Scientist: Our target is an S-adenosyl-L-methionine hydrolase from an unclassified Caudoviricetes phage: MQRHLIYCGLDSQAMDNDQADQLVRDLAIKHFPNGHTIHEATGRWAGAFGACDELTLIVEVWEVNGFNKPTIGRFALDYKDQAQQEAVVILTVPCESVVI

The starting nanobody is: QVQLQESGGGSVQAGGSLTLSCAASGYTRSIREMGWFRQAPGKENEGVAAIQVRKGIPTYADSVKGRFTISRDNAKDTVYLRMNSLKPEDTAIYYCASIQKISVIGPPHRYWGQGTQVTVSS

This is the structural model for those sequences.
């Protein structure tokens, strides 16, 4: 089983942060209607004149036997294209789950 | 990798103007910030101006506010520093710098140009 974390930074030249936030959420329900989790986060790095921040939504999707893999790629490309992102990173982590 | 090439340096009299440019090449997709630093003889390197690529937000050192303007041509991966009302204390080697980040989870990578000399005579 694999856990996918799709890092959607909200800074965009095409739209503001509120529009990008809504776009991520709309695309997540479109591509992953059977369920997903959205984490709100802040990316940070040192700029020339102090810390820079980027609001970020992390879309988490679980995959069994590669079942969601093509859809994860399509979501990431869809967001990248509409929000004019240079890259969308997908972190894939092997995991085990137990249902109680 | 990113390569940065500065141009537009030179000599000018006080009160004059120059425009520096910095063209980025290579893997430019993940550049988050581009800007300019300068080093005068016997002094430490200092930030002059920077622009956050995705937000378009410029920042300036206090010593250059109102005189210098940073801008970016998104289509060409090039930043410009328009320097007006130049003073002898602006004499320095000016370095283009960039910060590349692929995502919020990876480390930033910094790249530097080779520098271009600006000399302002009184």
């Amino acid at each position: 089983m694999q856990r996918h974390l799709i890092y959607c930074g909200l800074d965009s030249q095409a739209m503001d942060n509120d529009q990008a936030d809504q776009l991520v959420r709309d695309l997540a329900i479109k591509h992953f209607p059977n369920g997903h989790t959205i984490h709100e986060a802040t990316g940070r790095w040192a700029g020339a004149f102090g810390a820079c921040d980027e609001l970020t939504l992390i879309v988490e999707v679980w995959e069994v036997n590669g079942f969601n893999k093509p859809t994860i790629g399509r979501f990431a490309l869809d967001y990248k294209d509409q929000a004019q992102q240079e890259a969308v990173v997908i972190l894939t982590v092997p995991c085990e789950s137990v249902v109680i | 990798q990113v390569q940065l090439q500065e141009s537009g340096g030179g000599s000018v009299q006080a009160g004059g103007s120059l425009t520096l440019s910095c063209a980025a090449s290579g893997y430019t997709r993940s550049i988050r910030e581009m800007g300019w630093f300068r080093q005068a003889p016997g002094k430490e390197n200092e930030g002059v101006a920077a622009i956050q690529v995705r937000k378009g937000i410029p920042t300036y050192a206090d010593s250059v506010k109102g005189r210098f303007t940073i801008s970016r041509d998104n289509a060409k991966d090039t930043v410009y520093l328009r320097m007006n009302s130049l003073k002898p204390e602006d004499t320095a080697i000016y370095y283009c710098a960039s910060i590349q980040k692929i995502s919020v989870i990876g480390p930033p990578h910094r790249y530097w140009g080779q520098g271009t000399q600006v000399t302002v005579s009184s």

How does it sit?

Colleague: Every structure and outcome here is computed, and no binding has been measured. Numbering runs sequentially along each chain, without an antibody scheme.

The binder's A50, T59 and A61 surround target F49, while its R32 and K101 lie against target W45. Binder R32, R54 and K55 form salt bridges with target E54, E86 and D11, respectively. In CDR3, S103, V104 and I105 cover the target's strand residues Y7 and V89.

Scientist: What happens with R29H and E33Y in CDR1, plus R54Q in CDR2?

Colleague: Predicted affinity decreases, so the starting design remains the incumbent. R29 only grazes target E86, but E33 hydrogen-bonds to the target's A48 backbone and R54 pairs with its E86. Neutral glutamine cannot keep that salt bridge, a possible cost, though the mutant cannot be placed reliably.

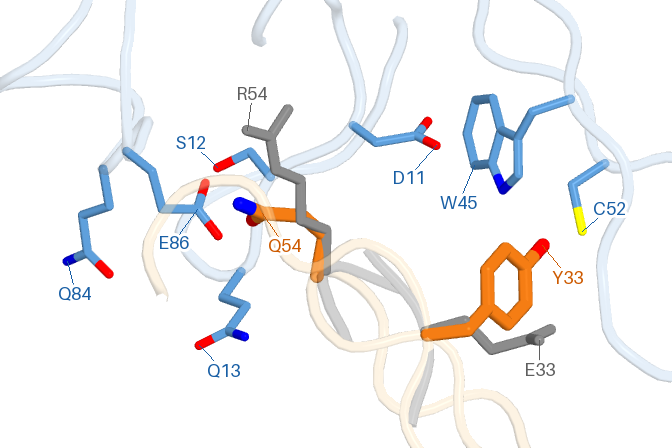
R54Q and E33Y, overlaid on the earlier pose, with old side chains gray, new ones orange and target residues, including D11, W45 and E86, blue. Throughout, dashed lines are the polar contacts of just the one model drawn; the description keeps to bonds found in a majority of the models.

Scientist: And I102S, V104I and I105A in CDR3?

Colleague: That mutant is predicted to bind worse. In the incumbent, I102 brushes target A87, V104 meets target Y7, and I105 spans target Y7 and V89. Alanine may cover that hydrophobic patch poorly, but the new contacts are too uncertain to tell.

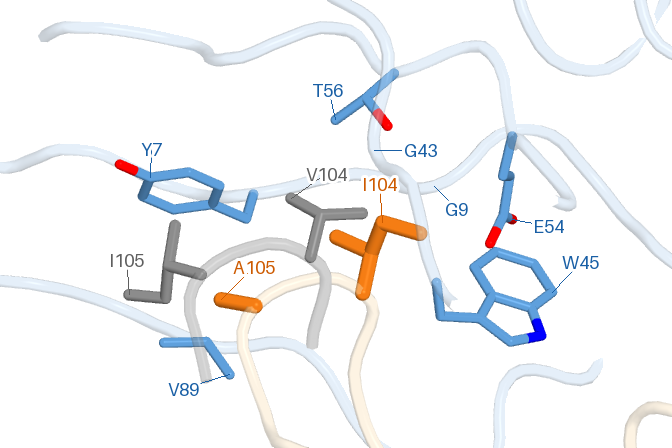
V104I and I105A near target Y7, G9, T56 and V89.

Scientist: What about K55N with I99D?

Colleague: The pair is predicted to weaken binding. It removes the charge that pairs with target D11 and puts a carboxylate, which is costly to bury, where isoleucine rests on target G47. Either could matter, and there is no dependable pose to check.

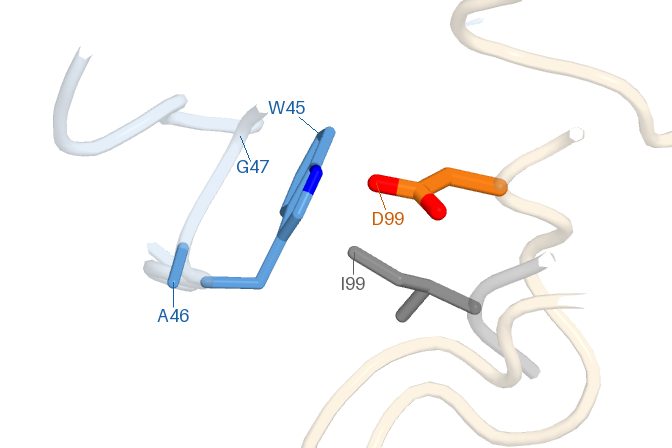
I99D beside target W45, A46 and G47.

Scientist: What does Y27H do alone, in CDR1?

Colleague: Predicted affinity increases, and this mutant becomes the incumbent. Tyrosine has no consistent contact, whereas the smaller histidine just reaches target E86. Elsewhere, binder Q52 gains packing against target C52, V104 against target G9, and K55 a salt bridge to target D53. The benefit may therefore come from the wider interface settling differently.

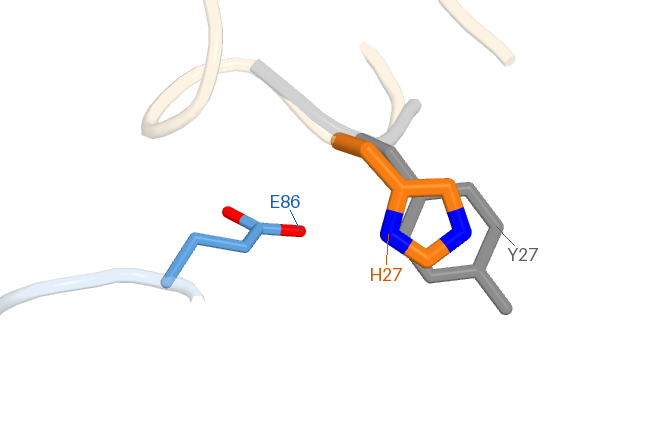
Y27H near target E86, with the old binder overlaid on the new pose.

Scientist: How do R54A and S103T fare on that background?

Colleague: They are predicted to strengthen binding, and both are kept. Binder R54, by now paired with target E54, gives up that salt bridge, while alanine fits against the target's D11 and S12. Threonine's extra methyl group plausibly explains why a light touch on target A87 and V89 becomes real packing. Binder H27 also gains a hydrogen bond to target E86. Neither swap can be credited alone.

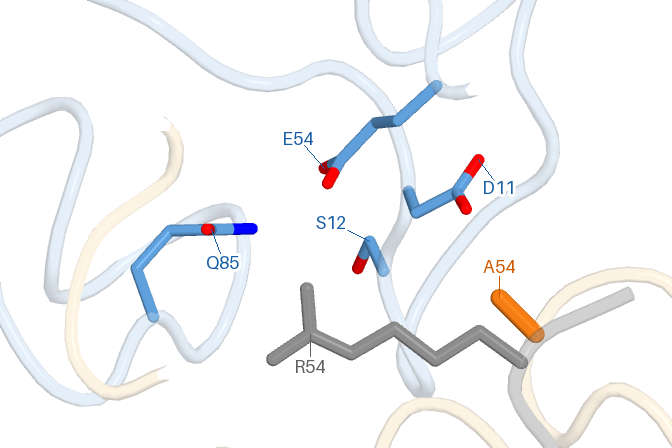
R54A among target D11, S12, E54 and Q85.

Scientist: Suppose we add K55N, V104T and I105K?

Colleague: Predicted affinity decreases sharply, and no trustworthy pose emerges. In the incumbent, K55 pairs with target D11, V104 nestles among target Y7, G9, E54 and T56, and I105 covers target Y7 and V89. A hydroxyl and a charge probably suit that strand surface poorly.

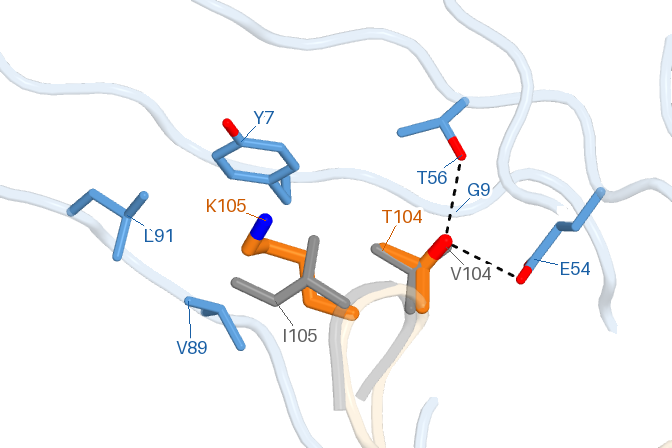
V104T and I105K near target Y7, G9, T56 and V89.

Scientist: And A54P with K101Y?

Colleague: This mutant is predicted to bind worse. Proline keeps target D11 and S12 and adds Q13, while tyrosine keeps target W45 and adds G43. However, binder H27 loses its hydrogen bond to target E86, and A61 leaves target F49. Those losses may outweigh the local gains.

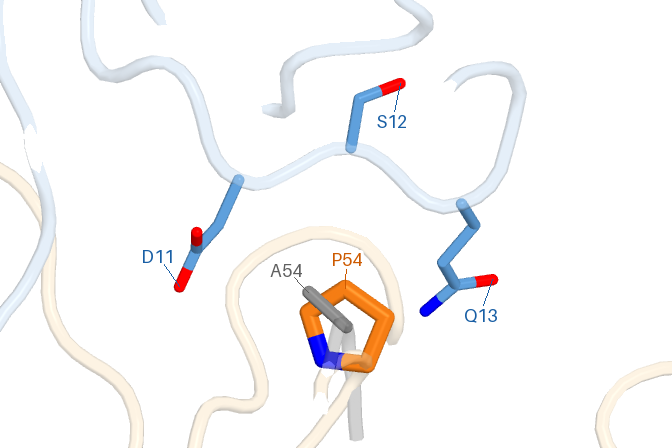
A54P beside target D11, S12 and Q13.

Scientist: What comes of I102D, V104P and I105L?

Colleague: Together they are predicted to weaken binding. Aspartate replaces packing on target E86 with a glancing contact between like charges. Proline abandons valine's niche around target Y7 and G9 for target V89. Leucine additionally reaches target L91, but any benefit is hidden in the combination.

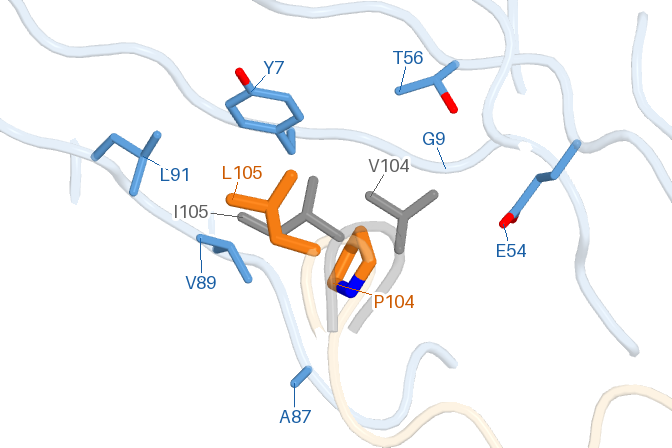
V104P and I105L with target Y7, G9, V89 and L91.

Scientist: How about H27K and T103M?

Colleague: The mutant is predicted to bind far worse. Lysine still lies against target E86 but lacks histidine's hydrogen bond, so an opposite charge does not guarantee a salt bridge. Methionine keeps target V89 and loses A87, suggesting that compact, branched threonine fits better.

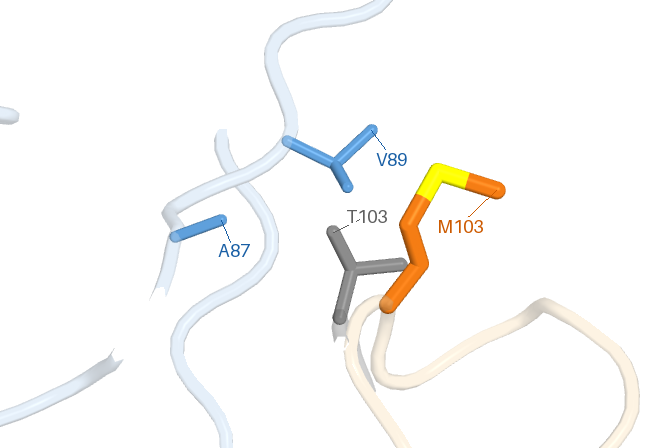
T103M beside target A87 and V89.

Scientist: What about R29L, Q52R and I105L?

Colleague: Predicted affinity increases, and all three enter the incumbent. L29 gives up arginine's hydrogen bond to target Q84 but still lies along the target's Q84, Q85 and E86. R52 retains glutamine's contact with target C52 and adds a salt bridge to the target's D11, packing on its W45 and a hydrogen bond to its D53 backbone, which binder K55 relinquishes. L105 again reaches target L91. Arginine's length and charge look well suited here, though its share is not isolated.

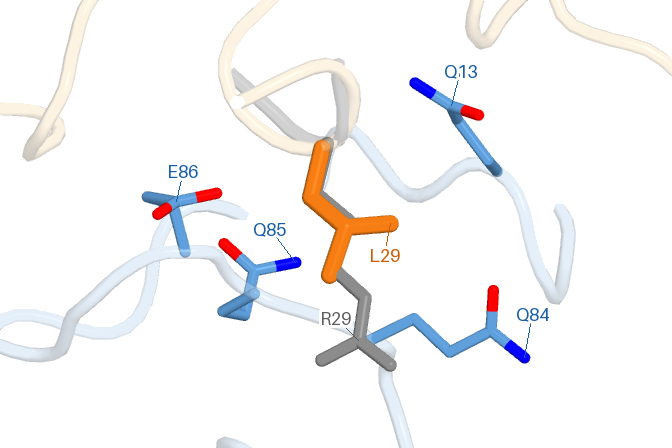
R29L with target Q13, Q84, Q85 and E86.

Scientist: And I102T with R110E?

Colleague: Predicted affinity decreases. Threonine only skims target E86, where isoleucine packs, and glutamate loses arginine's faint contact with target A46, G47 and A48. Thinner contact at both CDR3 positions is a plausible cause.

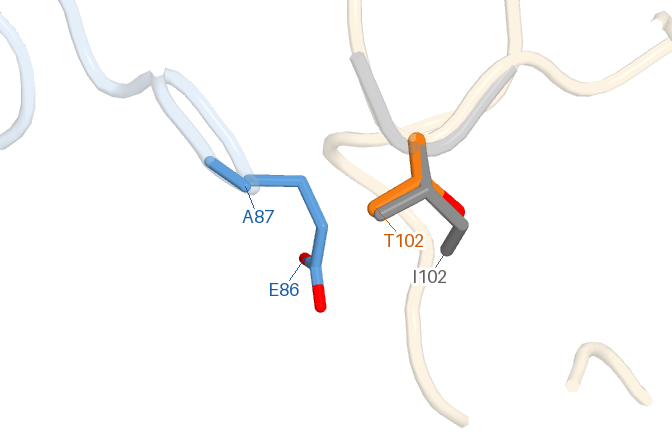
I102T near target E86 and A87.

Scientist: What do T59I and R110D do?

Colleague: They are predicted to weaken binding. Isoleucine rests on target F49 as threonine does, gaining no new partner, and aspartate loses touch with target A46 through A48. Binder K55 also loses its salt bridge. An acid at 110 may be unhelpful, though neither acid appears alone.

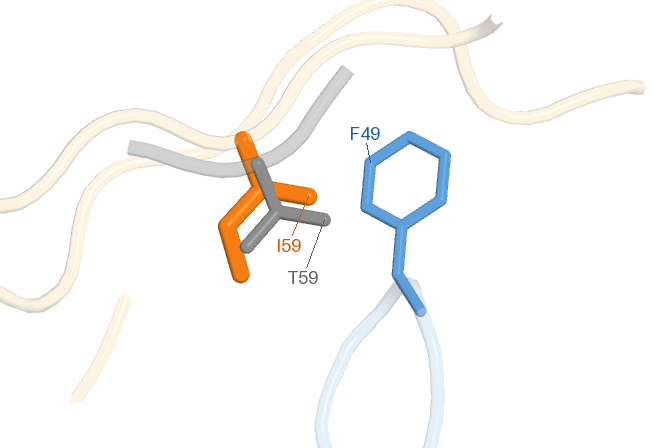
T59I beside target F49.

Scientist: How does L29T with L105M compare?

Colleague: It is predicted to bind much worse. Threonine hydrogen-bonds to target E86 but forfeits leucine's packing along that loop. Methionine keeps target Y7 and V89 yet misses L91. The new hydrogen bond apparently cannot repay the lost packing and the polar contacts that binder K55 also loses.

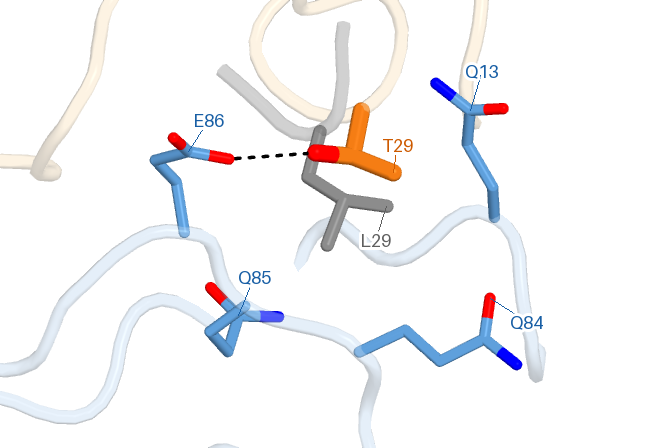
L29T with target Q13, Q84, Q85 and E86.

Scientist: Suppose we combine L29I, R52N, I102V and R110K?

Colleague: Predicted affinity decreases steeply. I29 gains a backbone hydrogen bond to target Q13 but loses target Q85, V102 still meets target E86, and K110 has no stable partner. I suspect R52N most: short, neutral asparagine merely grazes target W45, losing arginine's salt bridge and hydrogen bond. The accompanying swaps leave that unproven.

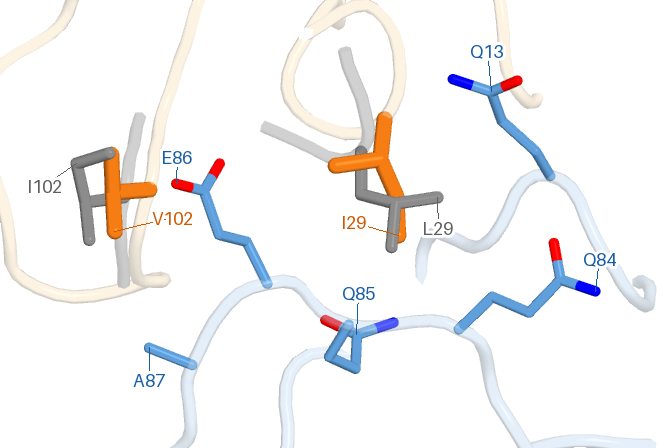
L29I and I102V near target Q13, Q85, E86 and A87.

Scientist: And A54I with L105Y?

Colleague: These are predicted to weaken binding greatly. Isoleucine meets target D11 and S12 just as alanine does. Tyrosine keeps target Y7 but loses V89 and L91, so its rigid ring may not follow the surface as leucine does.

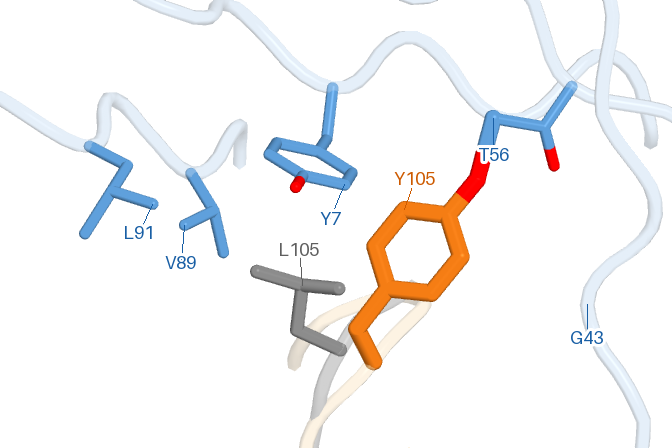
L105Y with target Y7, V89 and L91.

Scientist: What does K55S do by itself?

Colleague: Predicted affinity is essentially unchanged, and the incumbent stays. Serine loses the salt bridge to target D11 and a hydrogen bond to target N17. Those contacts seem dispensable here, perhaps because binder R52 also pairs with target D11.

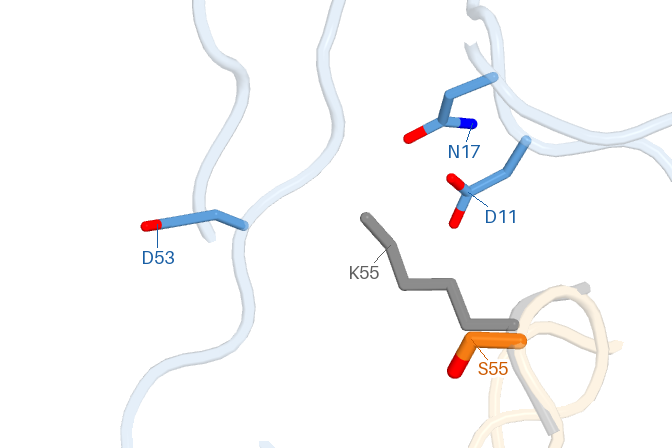
K55S near target D11, N17 and D53.

Scientist: How about G106M and P108A in CDR3?

Colleague: The mutant is predicted to bind better and takes over as incumbent. Alanine settles against target W45, which proline only brushes. Neither glycine nor methionine at 106 holds a target contact, so the contacts cannot explain any contribution from that swap. Replacing glycine and proline could also alter the loop's shape.

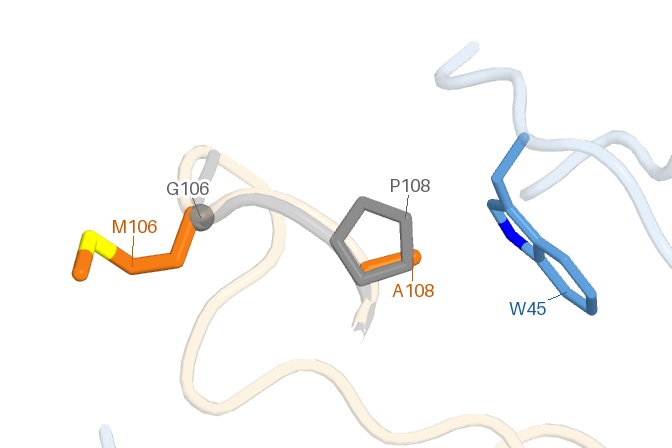
P108A and G106M with target W45.

Scientist: And K55S, Q100N, I102K and R110W together?

Colleague: Predicted affinity increases, so these are carried forward. Tryptophan lays its broad ring against target G47 and A48, whose small size probably lets it approach closely, whereas arginine only skims them. Position 102 shifts its packing from target E86 to A87, and binder T103 gains target V88. S55 drops the hydrogen bond to target N17, and position 100 has no lasting contact before or after. Tryptophan is a plausible contributor, but no mutant isolates it.

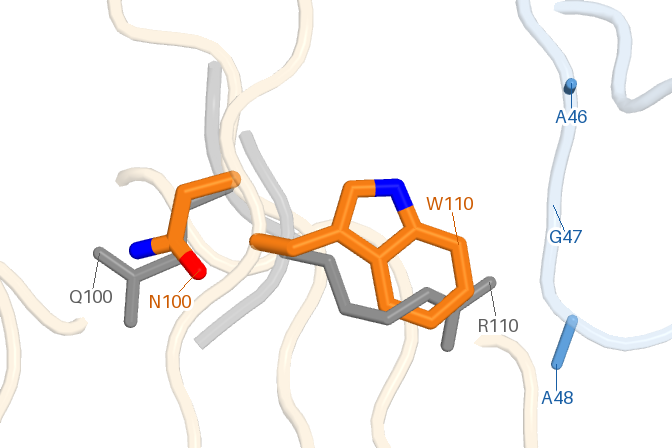
R110W and Q100N with target A46, G47 and A48.

Scientist: Which design is best overall?

Colleague: That latest mutant, which is predicted to bind far better than the start and has a confidently modelled interface: QVQLQESGGGSVQAGGSLTLSCAASGHTLSIREMGWFRQAPGKENEGVAAIRVASGIPTYADSVKGRFTISRDNAKDTVYLRMNSLKPEDTAIYYCASINKKTVLMPAHWYWGQGTQVTVSS

It carries Y27H, R29L, Q52R, R54A, K55S, Q100N, I102K, S103T, I105L, G106M, P108A and R110W.

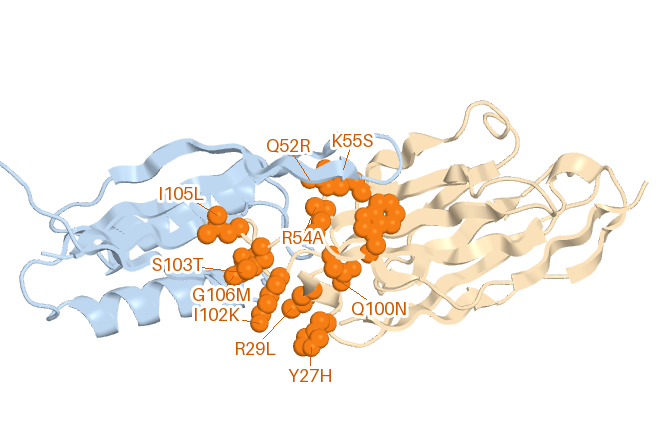
The final complex, with the target pale blue, the binder pale orange and side chains that differ from the start as orange spheres.

Scientist: So what does this target want from a binder?

Colleague: The predictions favor compact, branched side chains over the target's Y7, V89 and L91 surface: threonine at binder 103, valine at 104 and leucine at 105. Along target Q84 through E86, they favor a hydrogen-bonding histidine at binder 27 and leucine at 29. The target's acidic D11 and E54 are met by binder R52 and R32, with a small alanine at binder 54. Target W45 through F49 takes broad packing, including binder A108 on its W45, W110 on its G47 and A48, and A50, T59 and A61 around its F49.

Most swaps come in groups, so individual preferences remain inferences. Still, the predictions argue against acids at binder 99, 102 and 110, a short side chain replacing R52, and tiny, charged or aromatic residues at 105. Even similar-looking replacements for the binder's leucines deserve caution, since shape appears to matter as well as hydrophobicity.